# Side-chain replacements in a minibinder against a Bacteroidota NUDIX hydrolase

Target, a NUDIX hydrolase from Bacteroidota: MEINLRVYGLAIRNNHVLVSKEYIANKWLIKFPGGGVQPQESLSDALCREFREEMQCTVSEAQHFYTTDAYVPSWFDSKQRVLSIYYTISLLELKPYNALVLPKHTEHEVFWAPISLATFNTIDLPIDRTVFKRLLDLY

Starting minibinder, 69 residues: FKNASDDELRRMVQQVTAQSPAAKALFEQMKREAMGLGGQLSPREVMVNFLDAVEEKSKTDPRYAFHLN

The binder met the site through helix 2, helix 3 and the loop between them. Binder M30, E33 and A53 lay against the target's A25–N26 loop, while binder K31, M35 and P43 engaged the aromatic target pair W75 and F76. Binder L37 contacted target I24, K31 and L125. Hydrogen bonds joined binder E33 to the backbone of target A25, binder Q40 to the backbone of target I127 and D128, and the backbone of binder G36 to target R6.

All structures and outcomes were computed, and none was confirmed by experiment. Each candidate carried replacements in the binder and was compared with the template, the best design up to that point.

## Candidate 1: L41I

L41I was predicted to leave the stability of the complex essentially unchanged. In the binder's loop, leucine had only grazed target A25, W75 and L125, and isoleucine similarly grazed A25, L29 and L125. Binder P43 gained contact with target P73, while binder L37 lost target K31. So loose a fit probably discriminated little between the isomers. The template was kept.

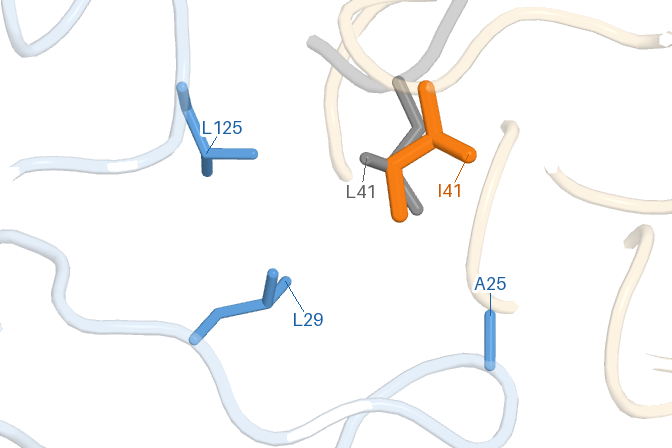
L41I beside target A25, L29 and L125, with the old side chain in gray, the new one in orange and target residues in blue. Only one of the repeated predictions is pictured each time, with dashes for its possible hydrogen bonds; the text counts only contacts that most of the models share.

## Candidate 2: E33N and M35G

Modeling suggested that, upon E33N and M35G, the binder lost affinity. In helix 2, E33 had bonded to the backbone of target A25, and M35 had rested on target F76. The candidate could not be placed reliably. Asparagine may have been too short for that bond, and glycine may have loosened the helix, but the effects were not separated.

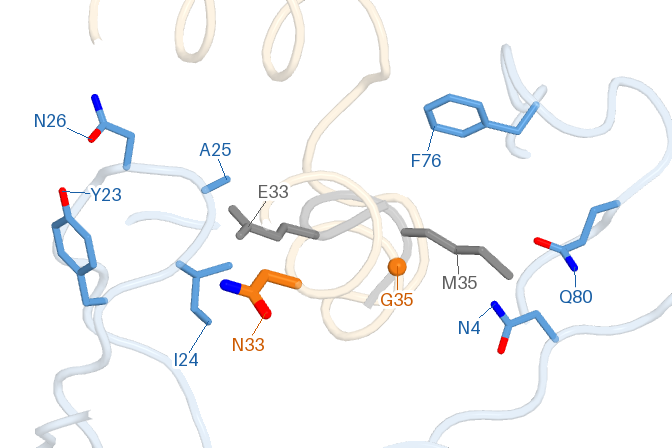
E33N and M35G, with target residues including A25, N26 and F76.

## Candidate 3: M30T and Q40Y

For M30T with Q40Y, predicted binding went up. In helix 2, T30 kept methionine's contact with target A25 and formed a hydrogen bond to target N26. In the loop, Y40 gave up glutamine's bonds to the target backbone and lay against target L29, D124, L125 and P126. The pose shifted, bringing binder M47 onto target W75 and moving binder L37 from target K31 to L29. Either the new bond or the new packing could have helped. This candidate became the template.

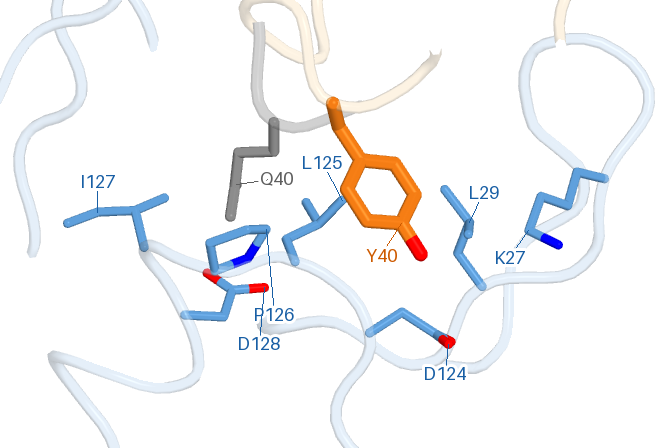
Q40Y, with target residues including L29, D124, L125 and P126.

## Candidate 4: T30M and G36R

T30M with G36R was predicted to destabilize the complex severely, and no dependable pose emerged. Methionine removed the hydroxyl of T30, which had bonded to target N26. G36, also in helix 2, had sat near target N4, R6 and V82, so arginine there may have caused crowding or been repelled by R6. The template was retained.

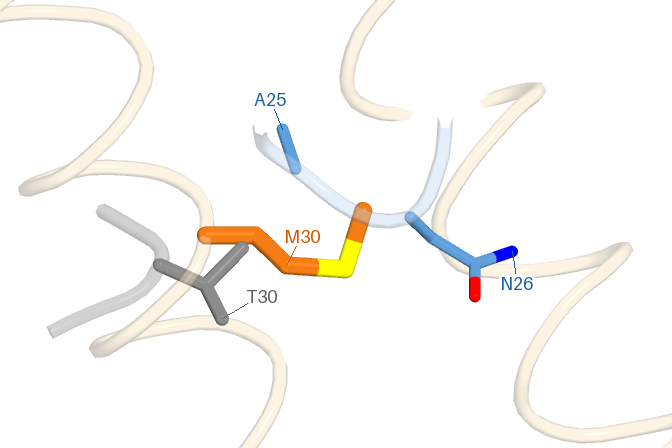
T30M beside target A25 and N26.

## Candidate 5: E33L and P43Y

Upon E33L and P43Y, the binder lost much of its modeled affinity, and its position became uncertain. Leucine's side chain could not reproduce the hydrogen bond from E33 to target A25. In helix 3, the compact P43 had nestled against target W75, where tyrosine may not have fitted. Either replacement could have been responsible.

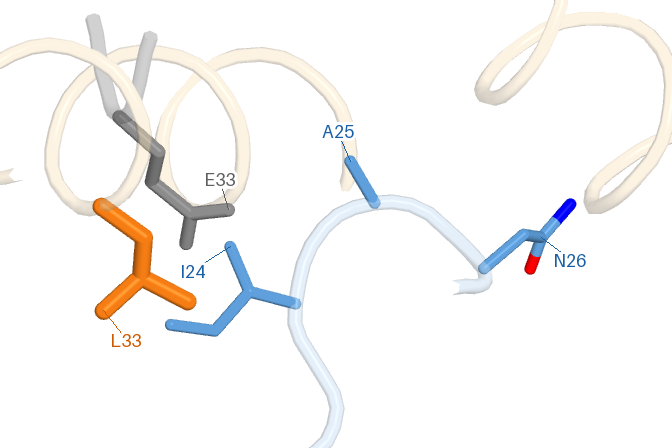
E33L beside target I24, A25 and N26.

## Candidate 6: K31V and L41W

The prediction for K31V with L41W was that binding went down. In the template, binder K31 reached from helix 2 to target F76, and loop residue L41 skirted target A25, K27 and F76. New contacts could not be assigned with confidence. Valine's shorter reach and low helix propensity offered one possible explanation, and tryptophan's bulk another.

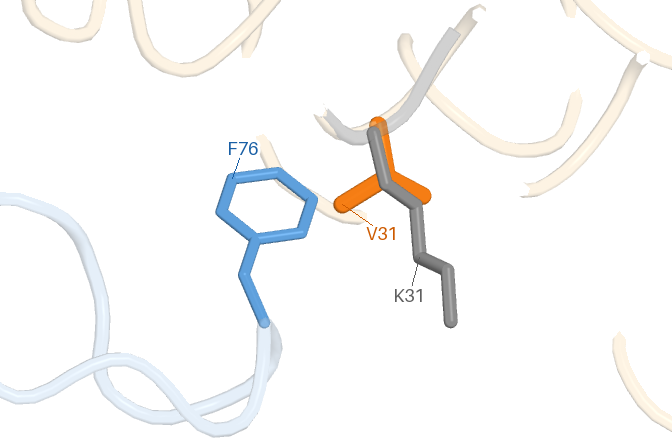
K31V near target F76, with the candidate superimposed on the template's pose.

## Candidate 7: E33I

E33I alone was computed to destabilize the complex greatly. Glutamate had lain against target I24 and A25 and bonded to the A25 backbone, whereas isoleucine yielded no credible arrangement. This single replacement suggested that the edge of the target loop needed a polar partner and was poorly served by a branched hydrocarbon.

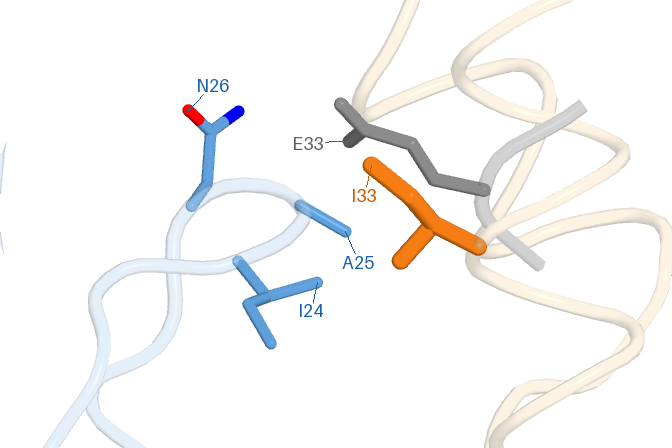
E33I beside target I24, A25 and N26.

## Candidate 8: L37A and N49W

Modeling indicated a large loss of affinity upon L37A and N49W, with the binding mode unresolved. L37 in helix 2 had covered a hydrophobic patch of target I24, L29 and L125, which alanine was probably too small to reach. N49 in helix 3 had just brushed target A25, N26 and K27, where an indole ring may have been obstructive. Neither effect was isolated.

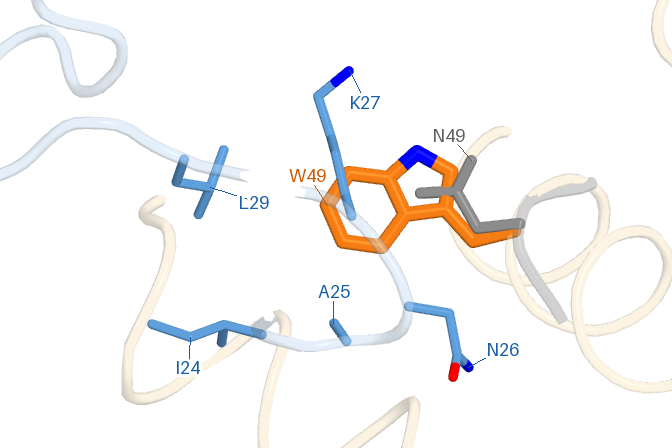
N49W near target A25, N26 and K27, with the candidate superimposed on the template's pose.

## Candidate 9: G38I and Y40Q

With G38I and Y40Q, both in the binder's loop, predicted binding rose. Glycine had made only marginal contact, but I38 settled against target Q80 and V82. The restored Q40 again bonded to the backbone of target I127 and D128, although tyrosine's contacts with target L29 and D124 were lost.

Elsewhere, the backbone of binder M35 bonded to target N4, binder L41 engaged target L125, and binder L37 left target L29. Filling vacant space and satisfying backbone polar groups could both have contributed. Both replacements entered the template.

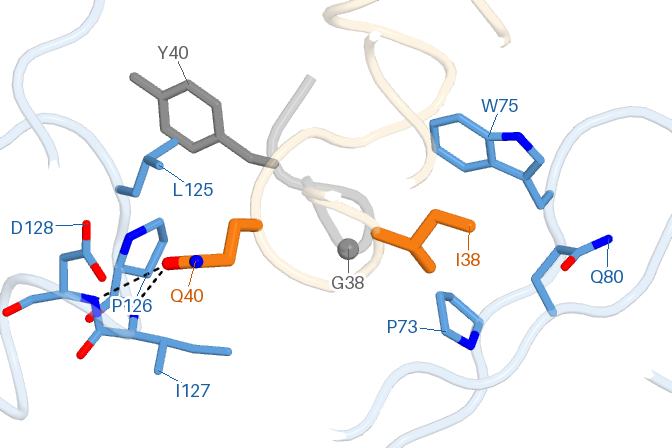
G38I and Y40Q, with target residues including W75, Q80, I127 and D128.

## Candidate 10: E33A and L41I

E33A with L41I was predicted to destabilize the complex. A33 lost the hydrogen bond to target A25 and scarcely reached that loop, while I41 lacked leucine's contact with target L125. The bond from binder M35 to target N4 also disappeared. L41I had been neutral earlier, but L41 was more engaged in this template, so the loss could not be assigned to E33A alone.

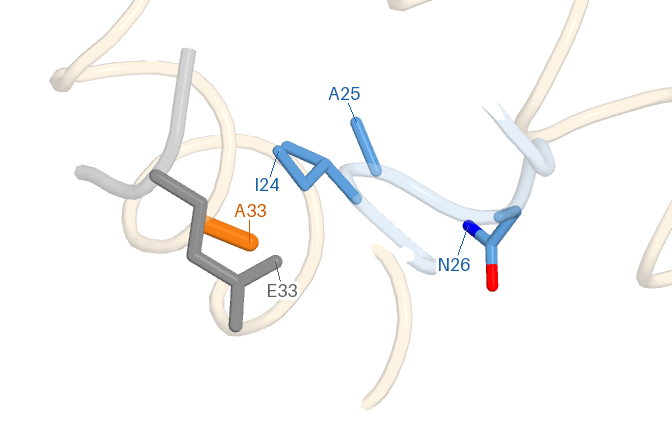
E33A beside target I24, A25 and N26.

## Candidate 11: E33K and V46T

Upon E33K and V46T, modeled affinity dropped sharply, and no trustworthy pose remained. Lysine reversed the charge at binder position 33 and could not accept a hydrogen bond from the backbone of target A25. Threonine introduced a hydroxyl where V46, in helix 3, had met the rings of target W75 and F76. Either mismatch may have mattered.

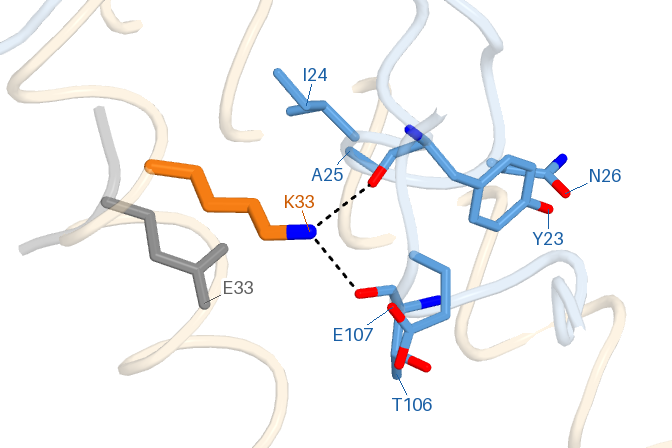
E33K, with target residues including I24, A25, N26 and E107.

## Candidate 12: E33Q

For E33Q, the prediction was stronger binding. Like glutamate, glutamine rested on target A25 and bonded to its backbone, so the contacts did not explain the gain. A neutral amide of the same length may have paid a smaller penalty for shedding water at the interface. Q33 was carried into the template.

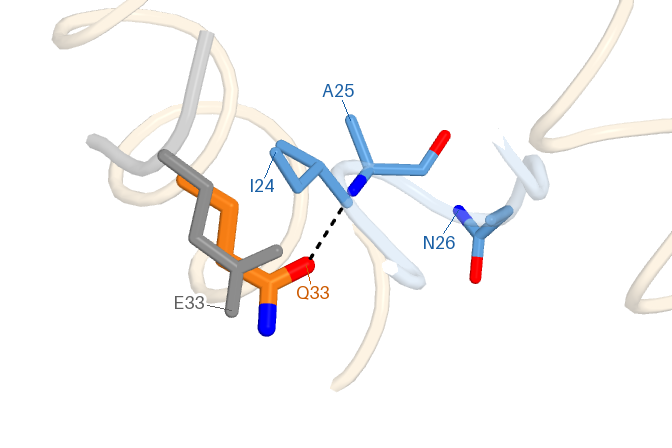
E33Q beside target I24, A25 and N26.

## Candidate 13: T30I and I38L

T30I with I38L greatly destabilized the modeled complex and left its geometry in doubt. Isoleucine preserved the branching of T30 but lacked a hydroxyl for target N26. In this template, I38 fitted among target V72, W75, Q80 and V82, a pocket that leucine's different shape may have matched less well. The pairing obscured which replacement cost more.

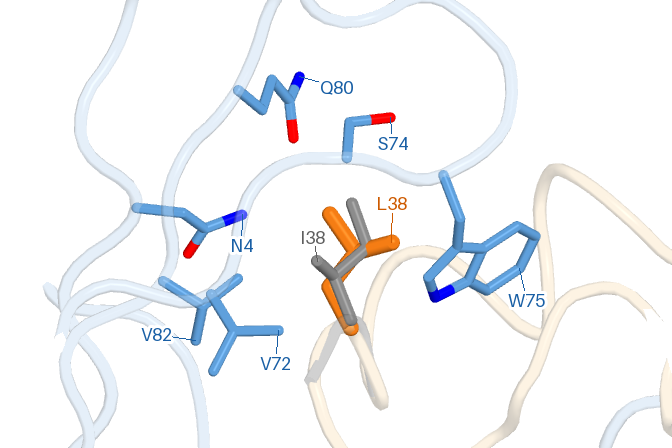
I38L, with target residues including V72, W75, Q80 and V82.

## Candidate 14: I38G

Modeling suggested that the binder lost affinity upon I38G. Glycine abandoned isoleucine's contacts with target W75 and Q80 and only skimmed target V72 and V82. This reversal isolated a contribution from the I38 side chain, probably through burial of nonpolar surface and perhaps through stiffening of the binder's loop. The template kept I38.

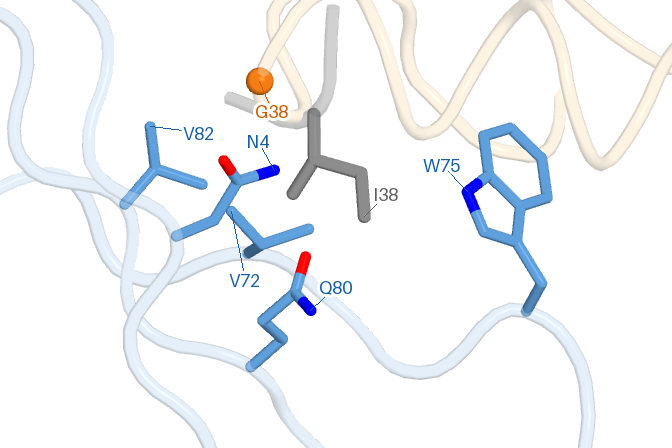
I38G, with target residues including V72, W75, Q80 and V82.

## Candidate 15: A34W and G39L

For A34W with G39L, predicted binding fell steeply, and the binder had no well-defined placement. A34 in helix 2 had sat directly against target W75, and loop residue G39 had passed close to target A70, V72, P126 and I127. Either site may have lacked room for a large side chain, and the loop may also have needed glycine's flexibility.

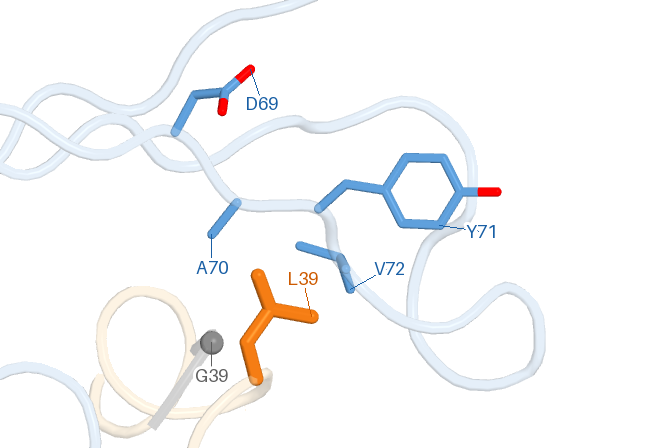
G39L beside target D69, A70, Y71 and V72.

## Candidate 16: A34L

A34L was predicted to destabilize the complex markedly. Leucine contacted target A25 and F76 instead of W75, while binder Q33 gained target I24 and binder P43 gained target P73. The added contacts did not account for so large a loss. Alanine's small size may have let helix 2 seat closely against target W75, an inference also consistent with the candidate carrying A34W.

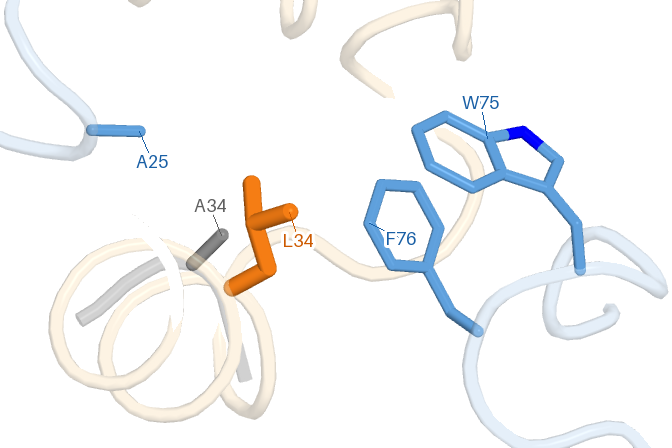
A34L beside target A25, W75 and F76.

## Candidate 17: M35A

Upon M35A, the binder gained modeled affinity. The backbone hydrogen bond from this helix 2 position moved from target N4 to R6, and binder L37 regained contact with target L125. Alanine may have removed unneeded bulk while supporting the helix, which the glycine tried alongside E33N would have done poorly. The replacement was adopted.

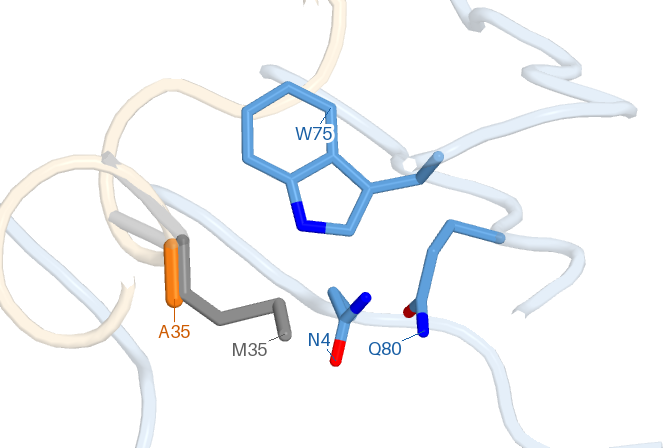
M35A beside target N4, W75 and Q80.

## The resulting design

Candidate 17 was the best design overall. It differed from the start by M30T, E33Q, M35A and G38I, and was predicted to bind far better, with a confidently modeled interface.

Final sequence: FKNASDDELRRMVQQVTAQSPAAKALFEQTKRQAAGLIGQLSPREVMVNFLDAVEEKSKTDPRYAFHLN

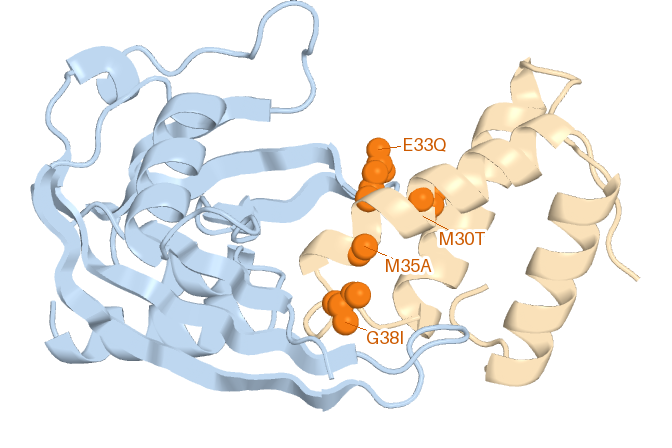
The whole final complex, with the target in pale blue, the binder in pale orange and the side chains that differ from the start as orange spheres.

## What the predictions favored

The predictions favored neutral polar side chains at two places on the target. At its A25–N26 loop, binder Q33 had the reach to bond to the backbone, and binder T30 supplied a small polar partner for N26. At target I127 and D128, binder Q40 bonded to the backbone. Support was firmest for Q33, since positions 30 and 40 were never changed alone.

Closely fitted nonpolar residues carried much of the remaining interface. Binder I38 filled the pocket of target V72, W75, Q80 and V82, and binder L37 and L41 together covered target I24 and L125. Binder F27, K31, A34, P43, V46 and M47 surrounded the rings of target W75 and F76. Alanine was preferred at binder positions 34 and 35.

The clearest replacements to avoid were isoleucine at binder position 33, leucine at 34 and glycine at 38, each of which weakened predicted binding by itself. Paired replacements argued more tentatively against short or positively charged residues at 33, bulk at 36, 39, 41, 43 or 49, and loss of the T30 hydroxyl or the L37 side chain.